The target is a MoaF-like domain-containing protein from Veillonellaceae.

Target sequence: MFFDYVKNKKVSVHYESGFAFDIVYPEKDVLQWIPTSDKSLAPSGREHYEVEEVSDKIFYVNWVEETGVVVSQILNFNSNKVLAFMTWNDEKGRGGRASIFHKGTFEIR

Starting nanobody, numbered sequentially along its chain: QLQLVESGGGLVQAGGSMRLSCAASRNINYYAVGWHRQAPGKQRELVAKIYLRVTDYADSVKGRFTISRDNTKNTVYLQMNSLKVEDTAVYYCAASNRFTPDFYWGQGTQVTVSS

Computed backbone of the complex, before any changes:
């Protein structure tokens, strides 16, 4: 179970783009993200997520934020690599959306 | 590109009130938005920020300033009450999308508090 890997722990995510977040899991199917890079004005967010183990210790974690931001994240516990596809409303973007594909690493604390 | 335009600054007596507006060129509901100020000879400092309904304030303005947003107008406000001479500064609106390195600034609006 994904929650057994993360309960009572902090997942520190560092993307190659320079963005960084701490993620905690206060309940099953709930995460809280906390920006740790110096470029964010946002204090944190609390989200309901869905998860699937797509291969041994590789988790596909998905959530929609209240703002309409969608995050699709892969956490590979075998390599400590993270992938995140993120999309948000942008009237000038393809299909009215903008997106970014972040790649990085994570640590469990 | 997101553009931000501040308005509402000017001259006000100490103890008075003023409301600043930050108009955005498009929908900003997923942006975190902050008001910063820069007094002469000082570094720019964060005064207030808002993300969704969560707000935070510098200690020097708590209880006197209120940040709010109206997503139907793509506008963020800073209501400033009980103004003091030390609140004199150029006030800047800033917005960040936590997914890109872009940090957007407005041009600033001067607030002058006279005794």
């Amino acid at each position: 179970m994904f929650f057994d890997y993360v309960k009572n722990k902090k997942v520190s995510v560092h993307y190659e783009s320079g963005f960084a977040f701490d993620i905690v899991y206060p309940e099953k199917d709930v995460l809280q993200w906390i920006p740790t890079s110096d470029k964010s004005l946002a204090p944190s967010g609390r989200e309901h997520y869905e998860v699937e183990e797509v291969s041994d210790k590789i988790f596909y974690v998905n959530w929609v934020e209240e703002t309409g931001v969608v995050v699709s994240q892969i956490l590979n516990f075998n390599s400590n690599k993270v992938l995140a596809f993120m999309t948000w409303n942008d009237e000038k973007g393809r299909g009215g959306r903008a997106s970014i594909f972040h790649k990085g690493t994570f640590e469990i604390r | 590109q997101l553009q931000l335009v501040e308005s509402g600054g000017g001259l006000v007596q100490a103890g008075g009130s003023m409301r600043l507006s930050c108009a955005a060129s498009r929908n900003i509901n997923y942006y975190a938005v902050g008001w910063h100020r820069q007094a002469p000879g000082k570094q720019r400092e964060l005064v207030a920020k808002i993300y969704l309904r969560v707000t935070d304030y510098a200690d020097s303005v708590k209880g006197r300033f209120t940040i709010s947003r109206d997503n139907t107008k793509n506008t963020v406000y800073l209501q400033m009450n009980s103004l003091k001479v030390e609140d004199t500064a150029v006030y800047y609106c800033a917005a960040s999308n936590r997914f890109t390195p872009d940090f957007y600034w407005g041009q600033g609006t001067q607030v002058t508090v006279s005794s």

All structures and outcomes here are predictions, with no binding measurements behind them.

## Mutant 1

Q: What does the swap F99E in the binder's CDR3 do?

A: It is predicted to destabilize the complex greatly. F99 rests against target V69, M86 and W88, and its backbone hydrogen-bonds to target H102. In this parent, that greasy patch may accommodate a charge poorly, but the mutant cannot be placed reliably enough to tell.

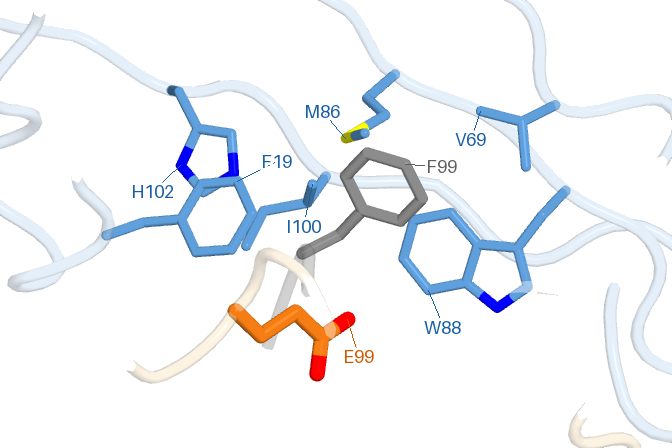
F99E near target V69, M86 and W88, with the old side chain gray, the new one orange and target residues blue. Only one of the repeated predictions is pictured each time, with dashes for its possible hydrogen bonds; only those that persist from model to model count as bonds in the text.

## Mutant 2

Q: How do A32L in CDR1 and S96R in CDR3 fare?

A: They come out behind in the prediction. Both positions still touch target L41, while L32 trades target A42 for P43 and R96 gains a salt bridge to target D38. The larger side chains may fit awkwardly around L41.

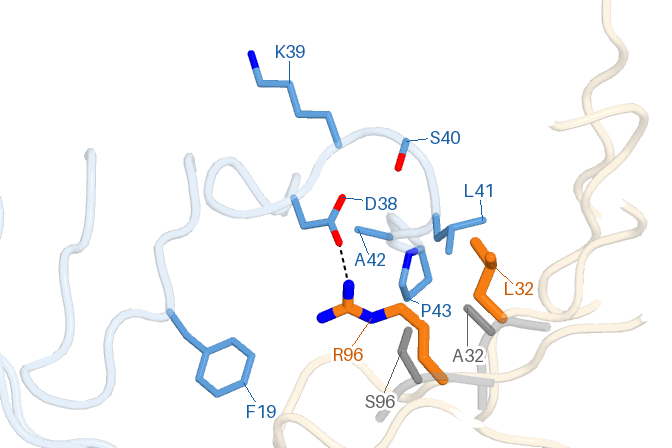
S96R and A32L near target D38, L41 and P43.

## Mutant 3

Q: What about A32G and S96G, together with R98F in CDR3?

A: This mutant falls far behind in the prediction and has no dependable pose. In the parent, A32 and S96 touch target L41, while R98 lies against target W33 and pairs with target E65. Phenylalanine cannot make that salt bridge, though the glycines could also contribute by loosening the loops.

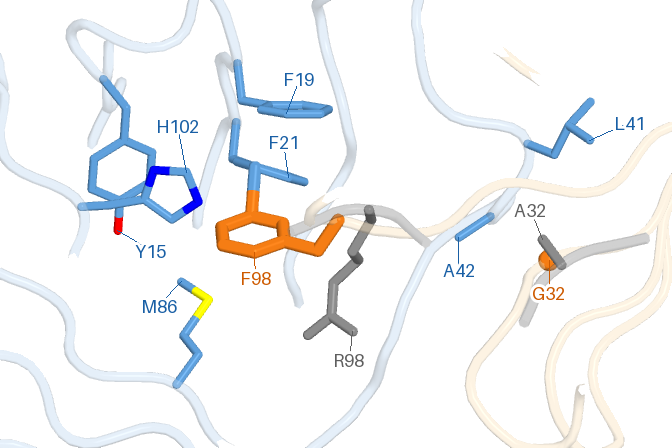
R98F and A32G near target F21, L41 and A42.

## Mutant 4

Q: What if R98F comes with its neighbor N97L and with Y51F in CDR2?

A: Strong destabilization is predicted, and the binder's placement is again uncertain. The parent's Y51 contacts target W33, A42 and P43, while N97 only grazes target F19. Both R98F mutants fare badly, which casts suspicion on that swap without isolating it.

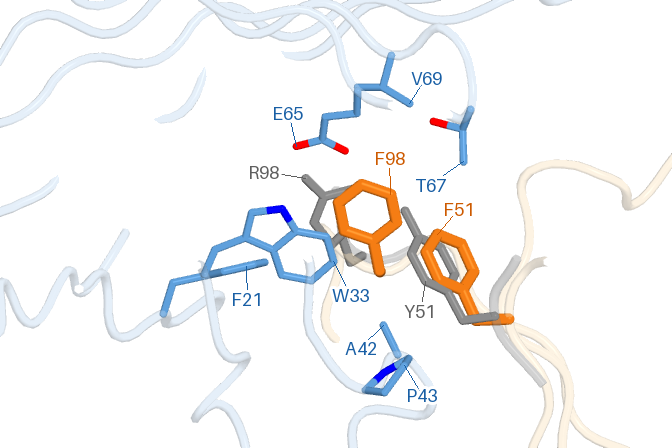
R98F and Y51F near target W33, P43 and E65.

## Mutant 5

Q: What does T100W in CDR3 change?

A: It comes out about level in the prediction, so the parent stays. T100 skims target F19 and I100, and the much larger tryptophan skims only F19. Binder F99 gains contact with target I100, but hydrogen bonds to target N89 and H102 disappear.

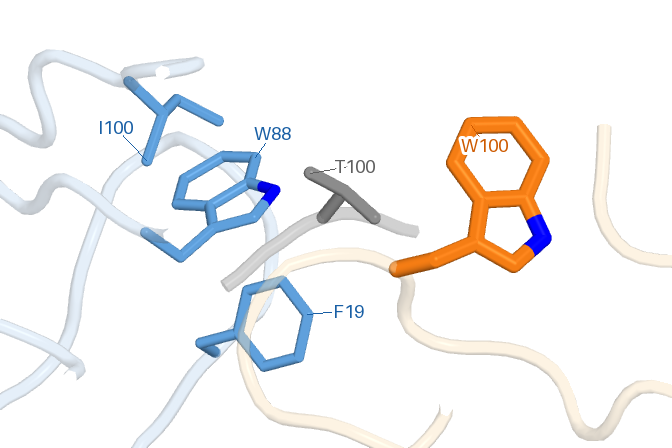
T100W near target F19, W88 and I100.

## Mutant 6

Q: How does Y30S in CDR1 fare?

A: It is predicted to stabilize the complex and becomes the parent. Y30 lies against target T67, V69 and W88 and bonds to the target backbone at N89, whereas serine hardly reaches this patch. Removing the ring may let CDR1 settle differently: binder R26 now forms a salt bridge with target D90 and touches target K92, and binder N27 meets target N89.

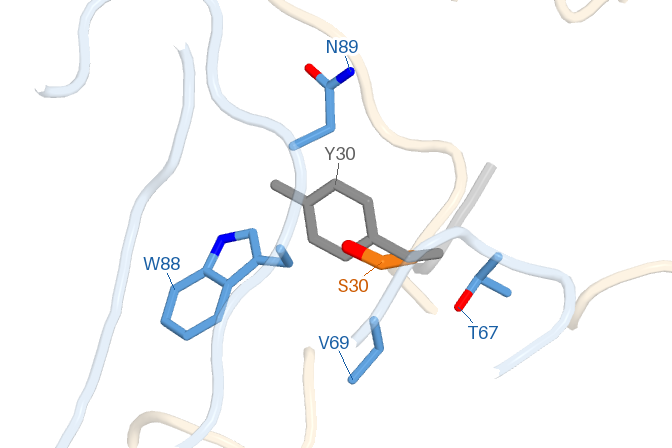
Y30S near target T67, V69, W88 and N89.

## Mutant 7

Q: What follows from L52G in CDR2 with R98Q and F103Y in CDR3?

A: The trio comes out ahead in the prediction and is carried forward. Q98 gives up the salt bridge to target E65, but keeps target W33 and hydrogen-bonds to target S40. G52 and Y103 make lighter contact than their predecessors. Meanwhile, binder Y51 gains hydrogen bonds to target E65 and T67, perhaps compensating for the lost charge pair. No single swap can take the credit.

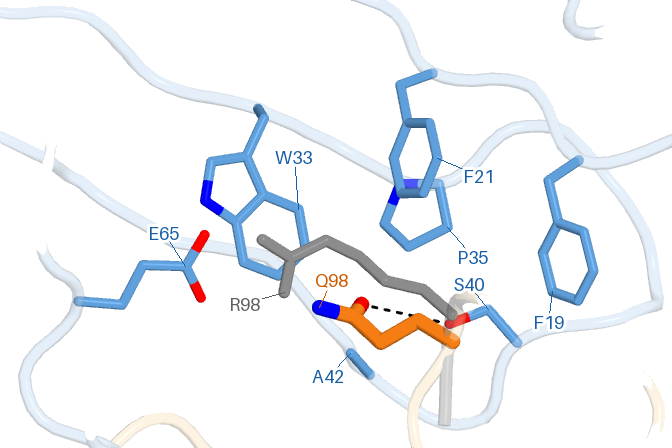
R98Q near target W33, S40 and E65.

## Mutant 8

Q: What happens when F99E is paired with N29R in CDR1?

A: The pair is predicted to stabilize the complex, and both swaps are kept. Where N29 only brushes target T67, R29 rests on it and bonds to the target backbone at E66. E99 contacts target W88 and I100, leaving V69 and M86, which binder Q98 touches in this model. F99E alone fared badly in the starting design, so its effect may depend on its neighbors, or N29R may outweigh its cost.

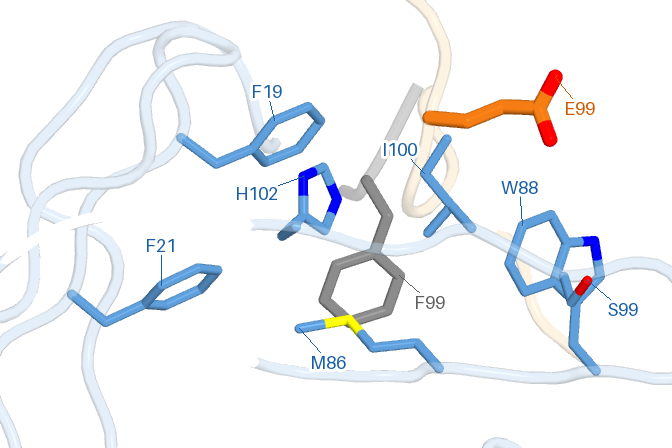
F99E near target W88, I100 and H102.

## Mutant 9

Q: How do A32G, N97I and Q98R fare together?

A: They come out ahead in the prediction and form the next parent. Position 98 leaves target V69, M86 and W88 for W33 and A42, with arginine restoring the salt bridge to E65. I97 sets a hydrophobic side chain against target W88, which asparagine scarcely reaches. G32 withdraws from target L41, possibly making room for binder K49, which now touches L41 and bonds to the target backbone at S40.

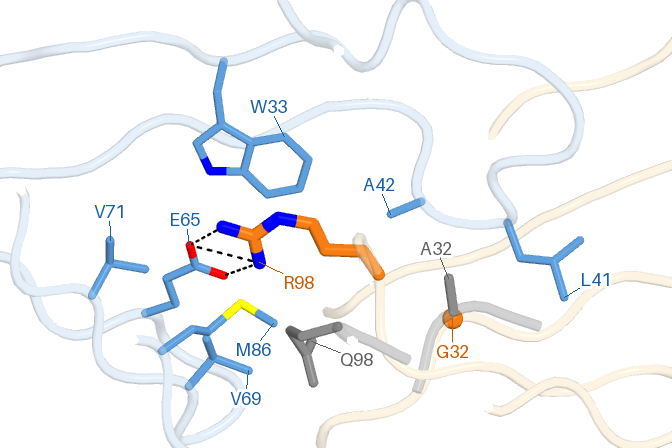
Q98R and A32G near target W33, L41 and E65.

## Mutant 10

Q: What is the effect of I97L in CDR3?

A: It is predicted to destabilize the complex and is dropped. Both isomers contact target W88, and binder E99 even gains target M86, so the contacts do not explain the result. Isoleucine's branching near the backbone may suit this loop better.

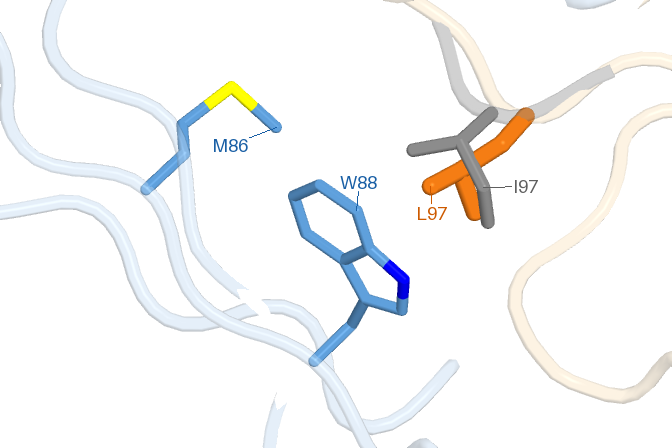
I97L near target M86 and W88.

## Mutant 11

Q: What about G34Y in CDR1 with D56N in CDR2?

A: They land far behind in the prediction. G34 grazes target L41, but Y34 finds no consistent partner, and N56 has less contact with target P43 than D56. Binder K49 loses its bond to target S40, and binder R98 loses target A42, suggesting that the added ring may disturb its neighbors.

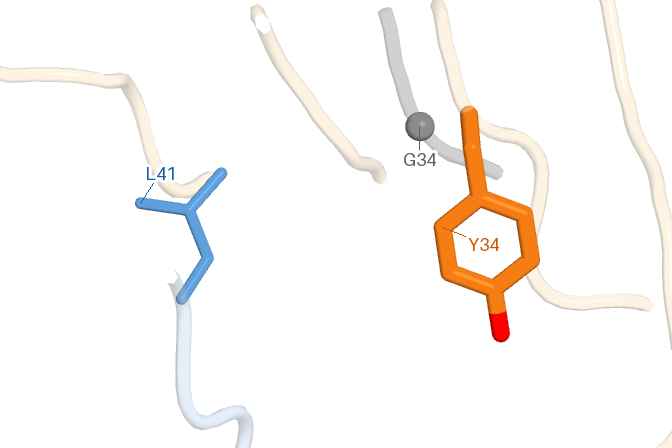
G34Y near target L41.

## Mutant 12

Q: What do G52D and V54S in CDR2 do alongside S96E?

A: Predicted stability is essentially unchanged, and the parent stays. D52 makes fuller contact with target E66 and T67, S54 adds hydrogen bonds to target S44, and E96 adds them to target S40 and L41. The salt bridge to target E66 passes from binder R53 to R29. The new polar bonds may only repay the cost of shedding water.

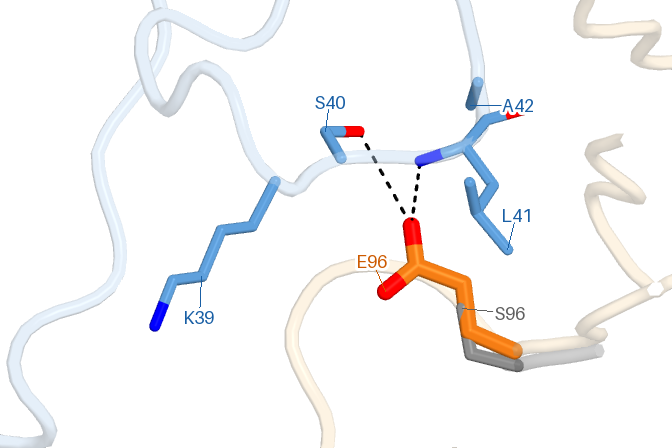
S96E near target S40 and L41.

## Mutant 13

Q: How do N27G and S30F in CDR1 fare with G52V?

A: They are predicted to destabilize the complex severely. F30 touches target T67 and N89 but lacks serine's bond to the T67 backbone, and binder R29 slips off T67. G27 loses a faint contact with target N89, while V52 adds little. The ring at 30 is a plausible cause, given Y30S, but is not isolated here.

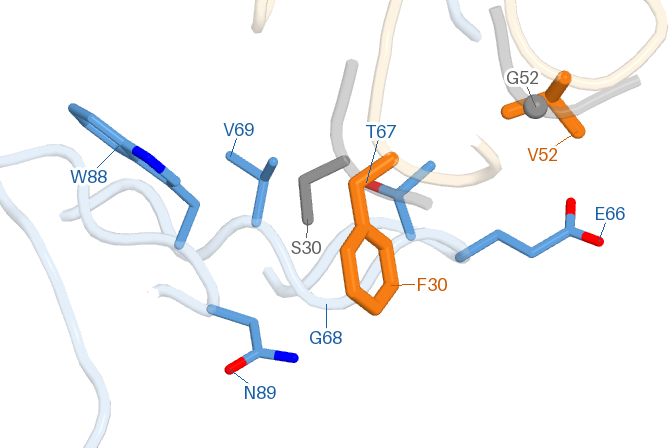
S30F and G52V near target E66, T67 and N89.

## Mutant 14

Q: What comes of K49S and V54W in CDR2 with E99Y?

A: The mutant trails the parent in the prediction. W54 leaves target P43 for Q32 and S44 through R46, and Y99 gains target Y15 and M86 while leaving F19. The short S49 loses lysine's bond to target S40 and most of its contact with L41 and P43, which may outweigh anything the rings add.

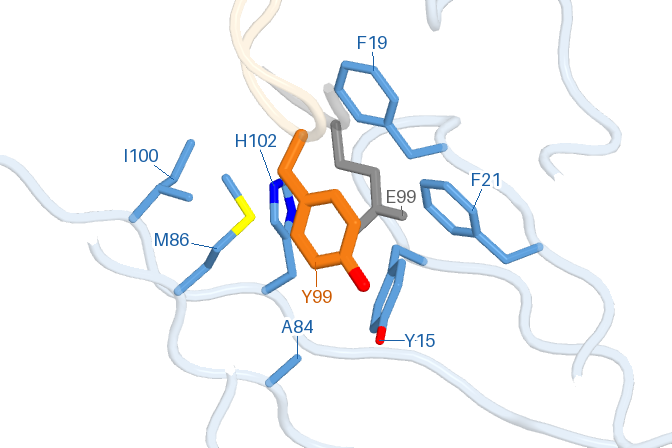
E99Y near target Y15, F21, M86 and H102.

## Mutant 15

Q: What if G32V and V33M in CDR1 accompany K49E?

A: A large loss of stability is predicted. Positions 32 and 33 lose their light touch on target L41. E49 also leaves L41, bonding to the target backbone at A42 instead of S40, and binder Y51 and R98 both lose A42. Added bulk, the reversed charge or both could be responsible.

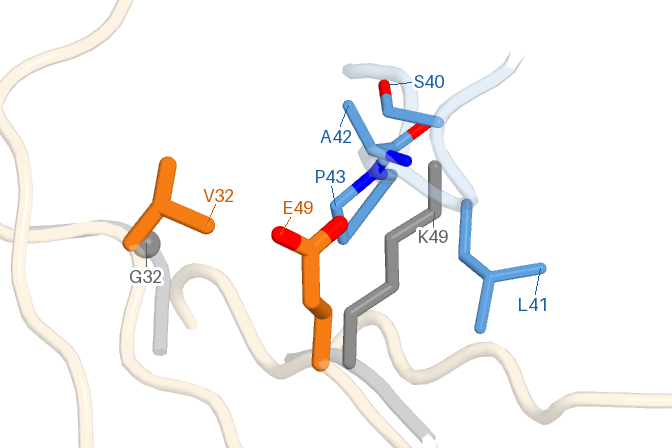
K49E and G32V near target S40 through P43.

## Mutant 16

Q: How about V54F and T55I in CDR2 with T100L?

A: They finish far behind in the prediction. F54 extends from target P43 to R46, I55 still only brushes P43, and L100 adds target F19 to W88 and I100. However, binder E99 loses its contact and backbone bond with target H102, and binder R98 loses target A42. The larger hydrophobic groups may shift CDR3 out of position.

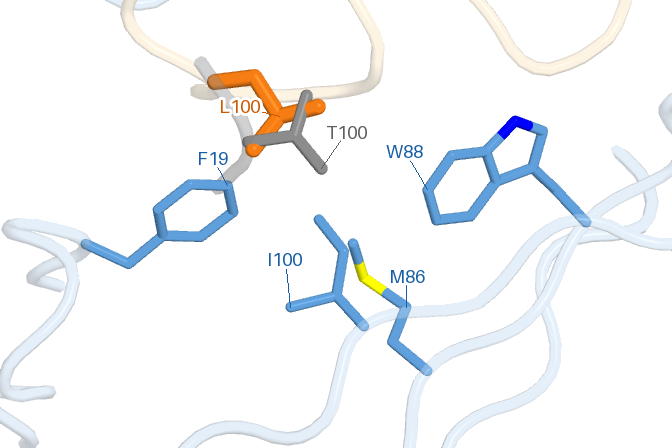
T100L near target F19, W88 and I100.

## Mutant 17

Q: What do S30T, G52D and Y103F, one in each CDR, do?

A: They roughly tie with the parent in the prediction and are not kept. T30 exchanges a hydrogen bond for packing against target T67, V69 and W88. D52 settles beside target E66, which loses its salt bridge to binder R53. F103 keeps target L41 but releases K39. Gains and losses may cancel.

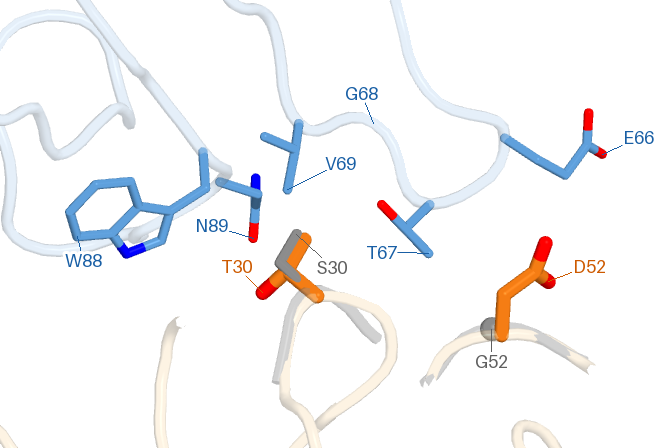
S30T and G52D near target E66, T67 and W88.

## Mutant 18

Q: What results from G32E with E99N?

A: The pair is predicted to destabilize the complex greatly. N99 retains target F19 and H102 but loses F21. Unlike glycine, E32 presses against target L41 and A42 and bonds to the L41 backbone. It may displace its neighbors, since binder K49 loses its bond to target S40 and binder R98 loses target A42.

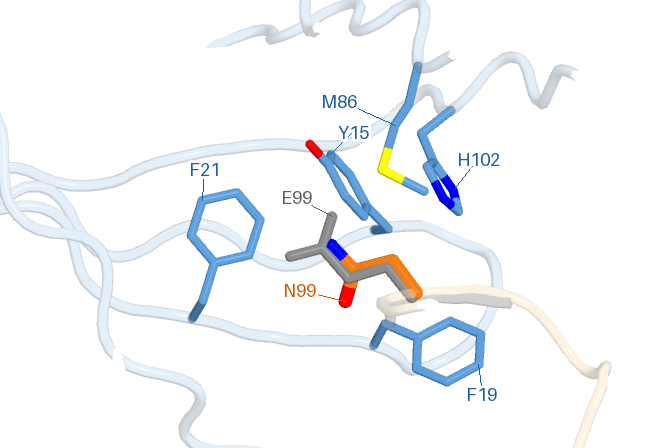
E99N near target F19, F21 and H102.

## What this target wants

Mutant 9 is the best design overall, far ahead of the start in the prediction. It carries N29R, Y30S, A32G, L52G, N97I, F99E and F103Y.

Final sequence: QLQLVESGGGLVQAGGSMRLSCAASRNIRSYGVGWHRQAPGKQRELVAKIYGRVTDYADSVKGRFTISRDNTKNTVYLQMNSLKVEDTAVYYCAASIRETPDYYWGQGTQVTVSS

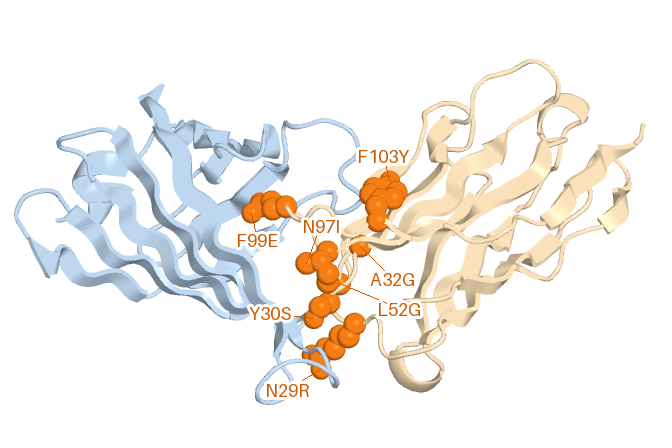
The final complex, with the target pale blue, the binder pale orange and side chains that differ from the start as orange spheres.

The predictions favor hydrogen-bond donors and positive charges facing target E65 through T67. Binder R98 and Y51 engage E65 while lying against target W33, R53 and R29 engage E66, and S30 bonds to T67. Along target K39 through P43, they favor a long lysine at binder position 49, supported by V54, D56 and an aromatic residue at 103.

On the target's hydrophobic strands, the favored design places the branched I97 and T100 against target W88. Binder E99 contacts target F19 and F21 and holds H102 through a backbone bond, which several side chains at 99 can preserve.

The predictions disfavor tyrosine at binder position 30 and leucine at 97. Less certainly, because these swaps come in groups, they disfavor bulk at 32 or 34, rings at 54, phenylalanine at 30 or 98, and replacing K49. Added contacts tend not to help when existing ones with target S40, A42 or H102 are lost.